User: What surface does this minibinder cover on its target, a nitroreductase family protein from Campylobacter canadensis?

Target: MNFDDCLKNRFSCRDFCKDFSLDNDTLTKLSKLAYLSPSASNMQEVKLCFVSNNILKTLKQELLKAFYENSKKSAFLNFYPANLAQNYKDKRFLNASKLYGLLNINKDDKNARLKQWAKNYEFFNANNAAFIYIDKDLDNGAIFDAGIFSANLINAATSLNINTCFQASVCEYNDIISNVLNINNVNFLCAIALGKATKDKINSFRSEKRAEFKIF

Starting binder: GVPREGLSDEEYNAALLAEARRLAAEVEELRRELAEAEAGGASEEEIARLRATVDRAERILNGALDDVFNQPGYVSPEDREELMQYRLPPPQ

Predicted structure:
Amino acid sequence: MNFDDCLKNRFSCRDFCKDFSLDNDTLTKLSKLAYLSPSASNMQEVKLCFVSNNILKTLKQELLKAFYENSKKSAFLNFYPANLAQNYKDKRFLNASKLYGLLNINKDDKNARLKQWAKNYEFFNANNAAFIYIDKDLDNGAIFDAGIFSANLINAATSLNINTCFQASVCEYNDIISNVLNINNVNFLCAIALGKATKDKINSFRSEKRAEFKIF
Amino acid sequence: GVPREGLSDEEYNAALLAEARRLAAEVEELRRELAEAEAGGASEEEIARLRATVDRAERILNGALDDVFNQPGYVSPEDREELMQYRLPPPQ
Repeated sequence: MNFDDCLKNRFSCRDFCKDFSLDNDTLTKLSKLAYLSPSASNMQEVKLCFVSNNILKTLKQELLKAFYENSKKSAFLNFYPANLAQNYKDKRFLNASKLYGLLNINKDDKNARLKQWAKNYEFFNANNAAFIYIDKDLDNGAIFDAGIFSANLINAATSLNINTCFQASVCEYNDIISNVLNINNVNFLCAIALGKATKDKINSFRSEKRAEFKIF
Repeated sequence: GVPREGLSDEEYNAALLAEARRLAAEVEELRRELAEAEAGGASEEEIARLRATVDRAERILNGALDDVFNQPGYVSPEDREELMQYRLPPPQ
């Protein structure tokens, strides 16, 4: 698949085949491709781990418990500033409304919405996930580099016909991830669920893509 | 929006919760007005105008709920149960 097709074909998969798992050779290939990403001064400070099968199942259980119990969050990366401008809040609301509309989930149906939200903490049934993290004392430059790295990993997976979902919400429980994986003195920035998409209708959802730009 | 400067994390979270509750009460009032207009046989034009007002209020409330739920602070199980009825959580 050429690069234009990877960009066009990539989507956020929200239902993965439960009986599909990636082998270590494929995960190694994805790692090697992602580490071709540029980094500030070639520090190569963006860290990656893959979590699969039984360890991922343990993590799902701990994250899901924390979600339903409304446990205290330990996020490092806040994806949204305080007092986000109303036009961006409106875009987030519109996007969520379109997804729940596709699923026929009524705005008033709290239980259905909660169950759909909870699927994030189950990695949408994926058996593999990537975690992107940095050492605790790194900040803005490493976060920017991690964005580039994550995009390259996602498109590398797409080129190999591997479906993905970029997930911010699971890293709200940074301390749970650190404890389960026994990876200390780091901050987790995002997760990427990896697998094979089912034919479920939820996987037909596409977010609107539009951006203004200037040429000087 | 709720200003962040000069507040502790606890003070800021409490202010975010208070704003969300104020907006939820406005949504409930507007929903009641719409329901009364529908039951009273108001014109299609009036019902459409009231529906648009409710939809705008719900959108604004959801923005405030984003501020509440995206903070690192704790939302009690009771507050979560109350406020989740109004929220469209992010899809991922």

Reply: It covers a mostly helical surface where the target's aromatic Phe93, Tyr100 and Trp117 lie among the basic Lys89, Arg92, Lys107 and Arg113. All structures and outcomes here are computed predictions, untested by experiment.

User: What is the net effect on binding of the binder swaps Ser76Gln+Tyr86Val?

Reply: A predicted loss. Binder Ser76 only grazes target Asn70, and binder Tyr86 target Arg113. The mutant has no reliable placement, which such light contacts don't explain.

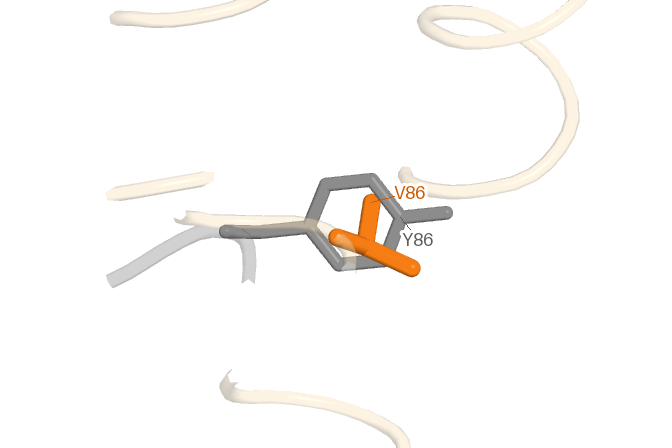
Tyr86Val overlaid on the earlier pose, old side chain gray and new orange; target residues, blue in close-ups, are too distant to appear. Dashes in these pictures mark polar contacts in a single prediction; the text counts only contacts that most of the models share.

User: Would Glu58Arg+Asp67Ser be worth keeping?

Reply: No, predicted binding declines. Binder Glu58 and Asp67 form salt bridges with target Lys107 and Lys89. Reversing one charge and removing the other plausibly explains why the mutant finds no clear position.

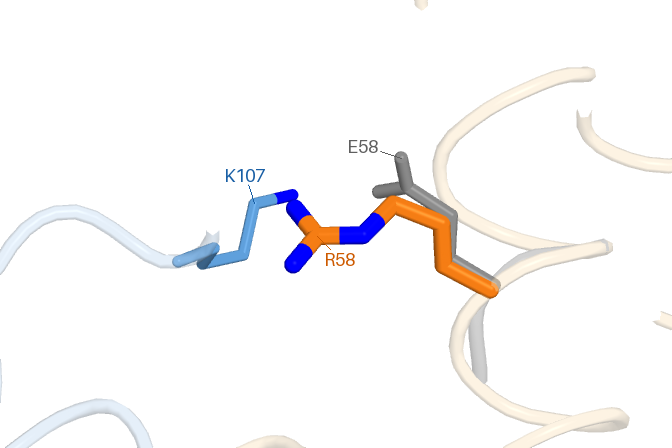
Glu58Arg overlaid on the earlier pose, with target Lys107.

User: With Asn70Gly+Gln92Ala, does binding stay the same?

Reply: Yes, roughly, in the prediction. Binder position 70 makes only glancing contact either way. At binder position 92, alanine gives up hydrogen bonds to target Ser12 and Arg14 and rests against target Phe124, so those bonds seem dispensable. The starting design stays.

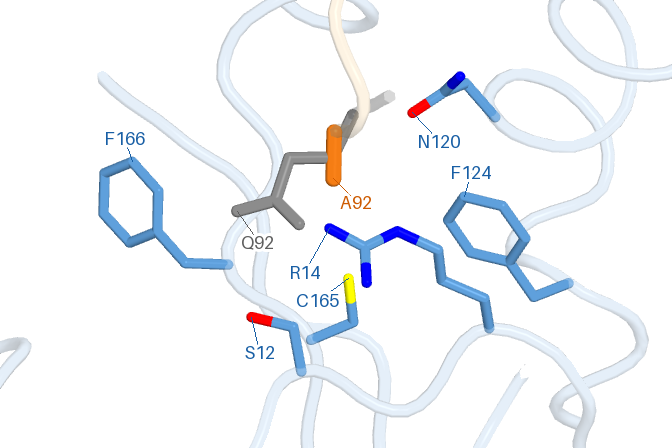
Gln92Ala with target Ser12, Arg14, Phe124 and Cys165.

User: What does Glu81Ala+Leu88Pro do overall?

Reply: It gives a predicted gain and becomes the best design so far. Binder position 81 loses its salt bridge to target Lys110. In the binder's tail, Pro88 keeps leucine's contacts with target Phe93 and Ser97, leaves Lys107, and adds Ala96, Tyr100 and Arg113. The rigid ring may seat the tail better, though neither swap is isolated.

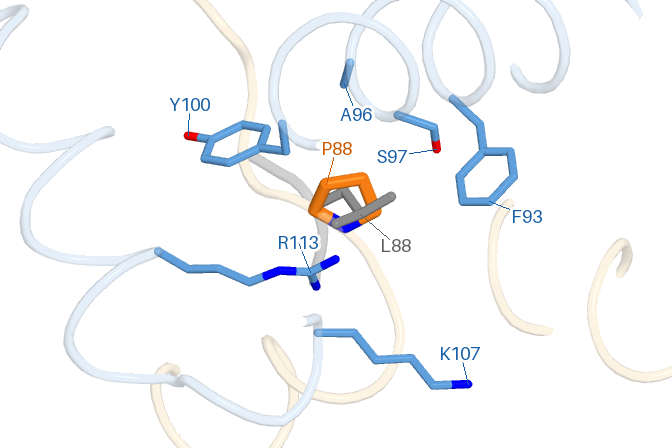
Leu88Pro with target Phe93, Ala96, Ser97, Tyr100 and Arg113.

User: Is Gln71Leu+Pro88Trp worth adopting?

Reply: No, predicted binding falls sharply, with no dependable pose. Binder Gln71 only brushes target Lys73, while binder Pro88 nestles against target Phe93 and Tyr100. Both replacements are hydrophobic, and the contacts can't show which is responsible.

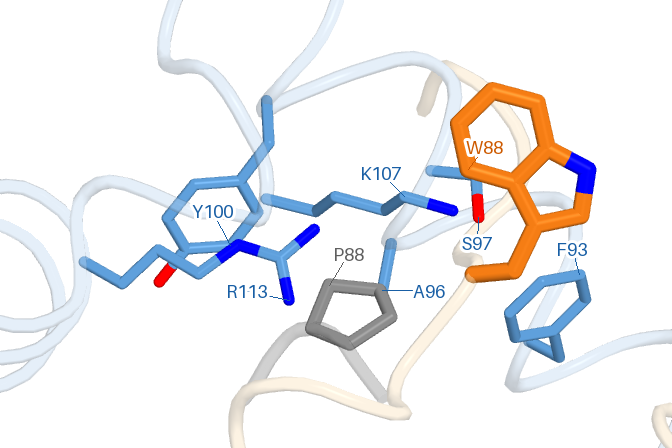
Pro88Trp overlaid on the earlier pose, with target Phe93, Tyr100 and Arg113.

User: Would Arg4Glu+Asp66Met leave binding unchanged?

Reply: No, it is predicted to drop steeply, and the placement becomes uncertain. Binder Arg4 hardly reaches target Ala82, but binder Asp66 forms a salt bridge with target Arg92. Neutral methionine cannot replace that, making it the likelier cause.

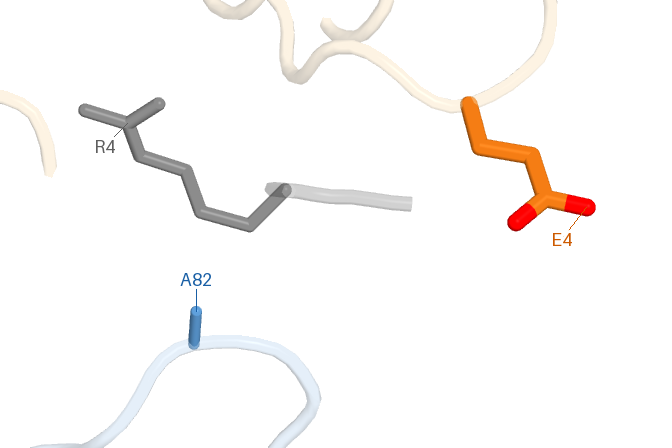
Arg4Glu overlaid on the earlier pose, with target Ala82.

User: What is the net result of Arg31Lys+Pro91Ser?

Reply: A large predicted loss, without a trustworthy pose. Binder position 31 stays positive, and its arginine lies near the like-charged target Lys107. Binder Pro91 sits against target Ala96 and Leu99, a nonpolar patch that probably suits serine less.

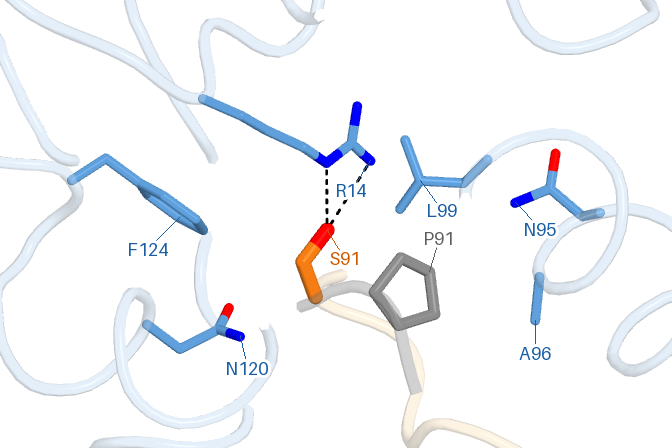
Pro91Ser with target Arg14, Ala96, Leu99 and Asn120.

User: Does Arg4Leu+Asp67Thr merit keeping?

Reply: No, predicted binding declines greatly, and no pose is convincing. Binder Arg4 is peripheral, whereas threonine cannot keep binder Asp67's salt bridge to target Lys89. That echoes the serine mutant, although both carry a second swap.

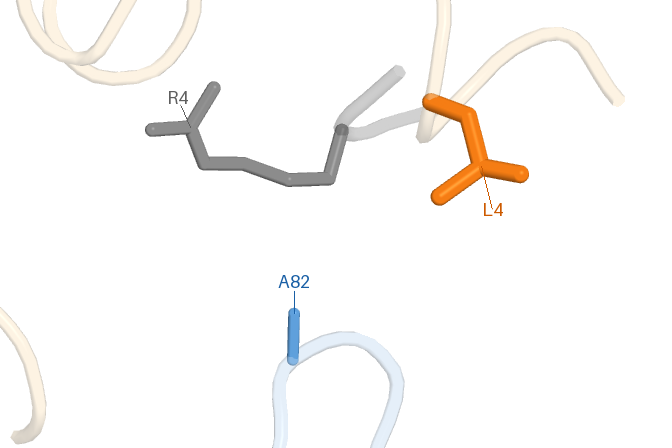
Arg4Leu overlaid on the earlier pose, with target Ala82.

User: Does binding hold steady with Pro88Arg+Pro89Leu?

Reply: No, a large decrease is predicted, with the binder's position unresolved. Both binder prolines touch target Tyr100 and Arg113, and Pro89 also meets target Trp117. Replacing them may loosen the tail while bringing positive charge to a basic area.

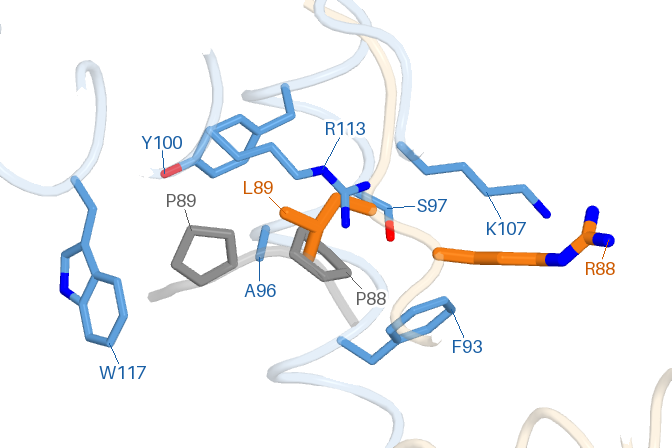
Pro88Arg+Pro89Leu overlaid on the earlier pose, with target Phe93, Tyr100, Arg113 and Trp117.

User: Where does Arg87Tyr+Pro88Trp leave binding?

Reply: Far stronger in the prediction, making this the best design so far. Binder Arg87 sits near the like-charged target Arg92; tyrosine removes that repulsion, lies against target Trp117 and makes a backbone hydrogen bond to target Arg113. Binder Trp88 spans target Phe93, Tyr100, Lys107 and Arg113, where aromatic and cationic groups can both favor its ring. The same tryptophan fares badly alongside Gln71Leu, so the accompanying swap evidently matters.

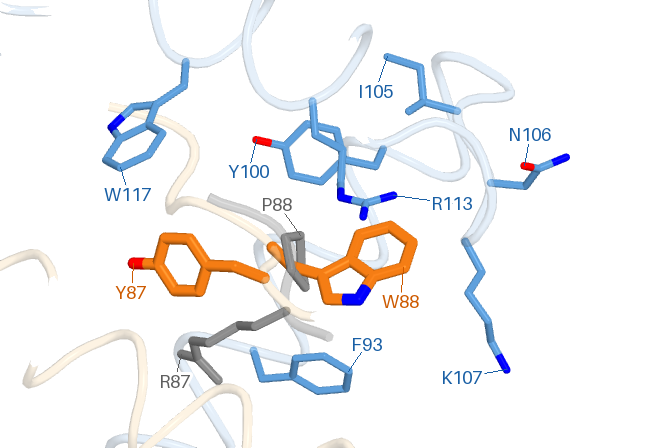
Arg87Tyr+Pro88Trp with target Phe93, Tyr100, Lys107, Arg113 and Trp117.

User: Would you keep Met84Trp+Trp88His?

Reply: No, predicted binding weakens. Binder Trp84 retains methionine's contacts with target Lys110, Leu114 and Trp117 but loses Arg113. The smaller His88 of the binder no longer reaches target Lys107. Either loss could contribute.

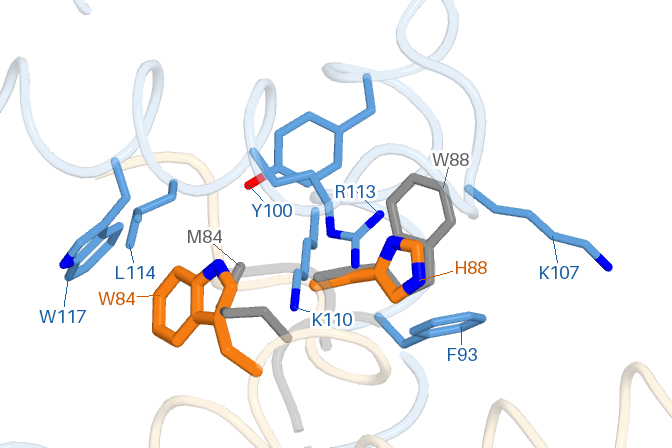
Met84Trp+Trp88His with target Lys107, Arg113, Leu114 and Trp117.

User: If Glu58Trp is the only difference, is binding the same?

Reply: No, it is predicted to increase, and this becomes the best design so far. On the binder's second helix, a salt bridge to target Lys107 gives way to a ring lying against both that lysine and target Phe93. This lone swap earns the credit, suggesting that covering this patch is worth more than pairing its charge.

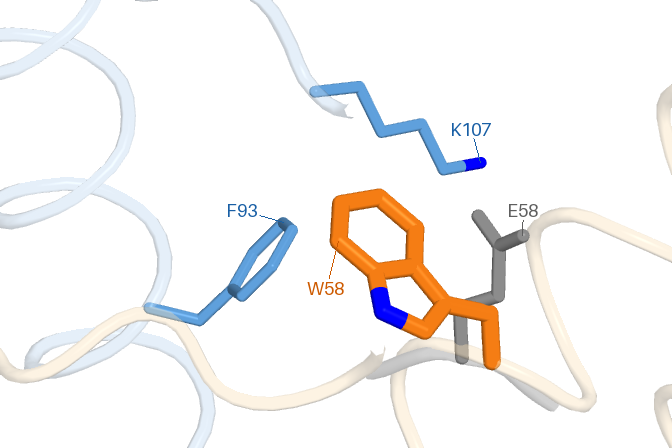
Glu58Trp with target Phe93 and Lys107.

User: What is the net effect of Asp66Trp+Pro91Ser?

Reply: A large predicted loss. Binder Trp66 still touches target Tyr80 and Arg92 and adds Leu84, but the salt bridge is gone. Binder Ser91 hydrogen-bonds to target Arg14 and keeps Leu99, while losing Asn95, Ala96 and Phe205. The new contacts apparently don't compensate.

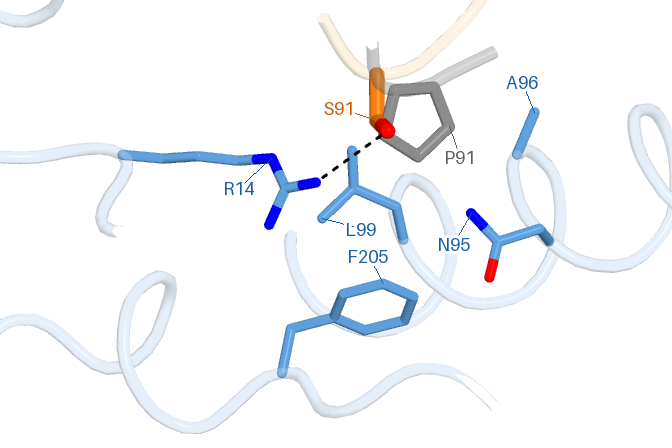
Pro91Ser with target Arg14, Ala96, Leu99 and Phe205.

User: Is Val75Met+Tyr87His worth taking forward?

Reply: No, predicted binding is much poorer. Binder position 75 keeps its backbone hydrogen bond to target Asn70, and position 87 its contacts with target Arg113 and Trp117, so the local contacts don't explain it. Elsewhere, binder Asp66 and Asp67 lose touch with target Tyr80, which may matter.

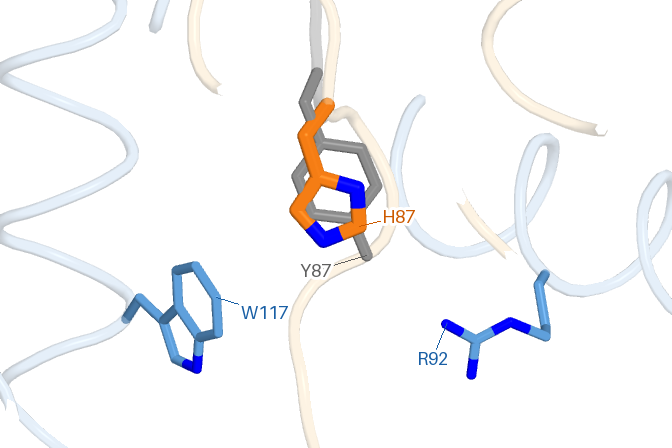
Tyr87His with target Arg92 and Trp117.

User: Would binding stay level with Arg80Lys+Pro91Glu?

Reply: No, the prediction drops markedly. Binder Lys80 preserves most of arginine's contacts but loses the hydrogen bond to target Tyr68's backbone, perhaps because its tip offers fewer donors. Binder Glu91 trades the patch around target Leu99 for a salt bridge with target Arg14. Either change could be costly.

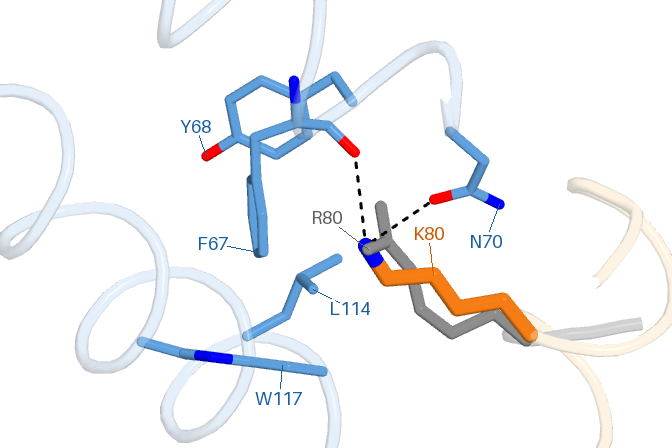
Arg80Lys with target Phe67, Tyr68, Asn70 and Trp117.

User: What does Gln71Leu+Pro91Trp do on balance?

Reply: It brings a predicted loss. Binder Leu71 turns glancing contacts into closer ones with target Tyr80 and Ala82. Binder Trp91 keeps target Leu99 and reaches others, including Tyr100 and Phe124, but leaves Asn95, Ala96 and Phe205. Proline's fit may matter more than added bulk.

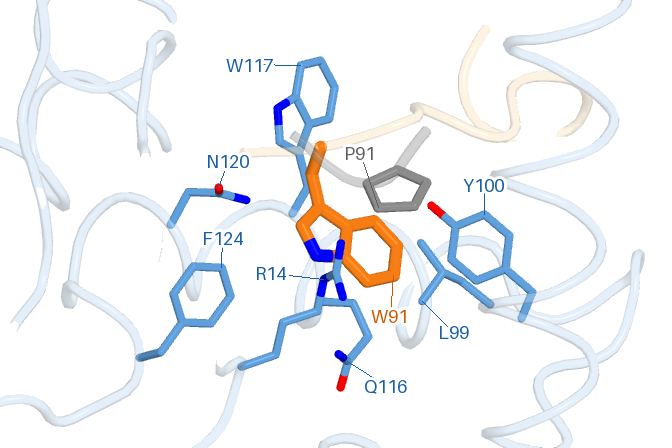
Pro91Trp with target Arg14, Leu99, Tyr100 and Phe124.

User: Would Asp66Ser+Tyr86Lys be worth keeping?

Reply: No, predicted binding falls a long way, and the pose is unreliable. Binder Tyr86 has no lasting target contact, so suspicion falls on losing binder Asp66's salt bridge to target Arg92, as with methionine and tryptophan there.

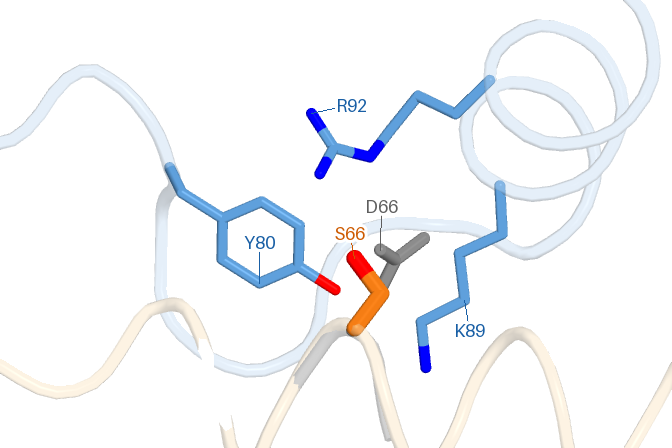
Asp66Ser overlaid on the earlier pose, with target Tyr80, Lys89 and Arg92.

User: Does Arg59His+Val75Met leave binding as it is?

Reply: No, a large decrease is predicted. Binder His59 keeps target Phe93 and adds a hydrogen bond to target Asp90, while binder Met75 keeps the backbone bond to target Asn70. Binder Asp66 and Asp67 again lose target Tyr80, which casts suspicion on the shared Val75Met without isolating it.

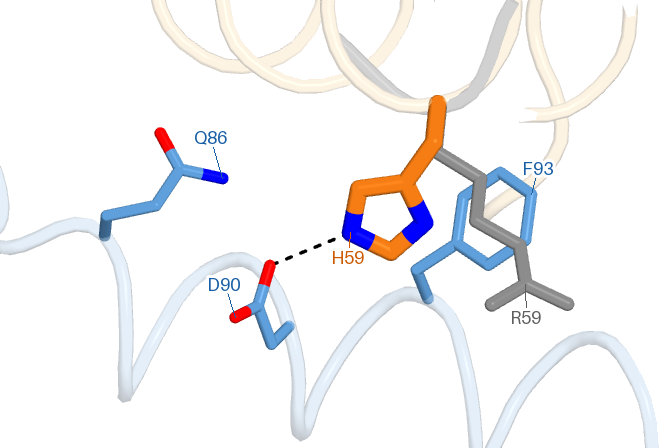
Arg59His with target Gln86, Asp90 and Phe93.

User: Which design is best overall?

Reply: The one carrying Glu58Trp+Glu81Ala+Arg87Tyr+Leu88Trp relative to the start. It is predicted to bind far better, with a confidently modelled interface.

Final binder: GVPREGLSDEEYNAALLAEARRLAAEVEELRRELAEAEAGGASEEEIARLRATVDRAWRILNGALDDVFNQPGYVSPEDRAELMQYYWPPPQ

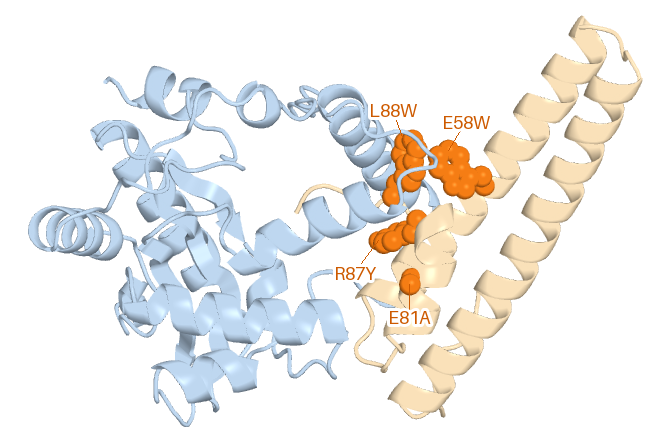
The final complex, target pale blue and binder pale orange, with side chains that differ from the start as orange spheres.

User: What does this target want from a binder?

Reply: The predictions favor aromatic rings over its mixed aromatic and basic surface: binder Trp58 against target Phe93 and Lys107, binder Trp88 against target Phe93, Tyr100 and Arg113, and binder Tyr87 against target Trp117. Only Trp58's benefit is isolated.

They also favor keeping binder Asp66 and Asp67 opposite target Arg92 and Lys89, binder Arg80 bonding to the backbone of target Phe67 and Tyr68, and the flexible binder Met84 beside target Leu114 and Trp117. In the binder's tail, compact prolines suit position 89, by target Tyr100, and position 91, by target Leu99 and Phe205.

The paired swaps suggest avoiding neutral replacements for those aspartates, positive charge at binder positions 58, 87 and 88, methionine at 75, and polar or bulky replacements for binder Pro91.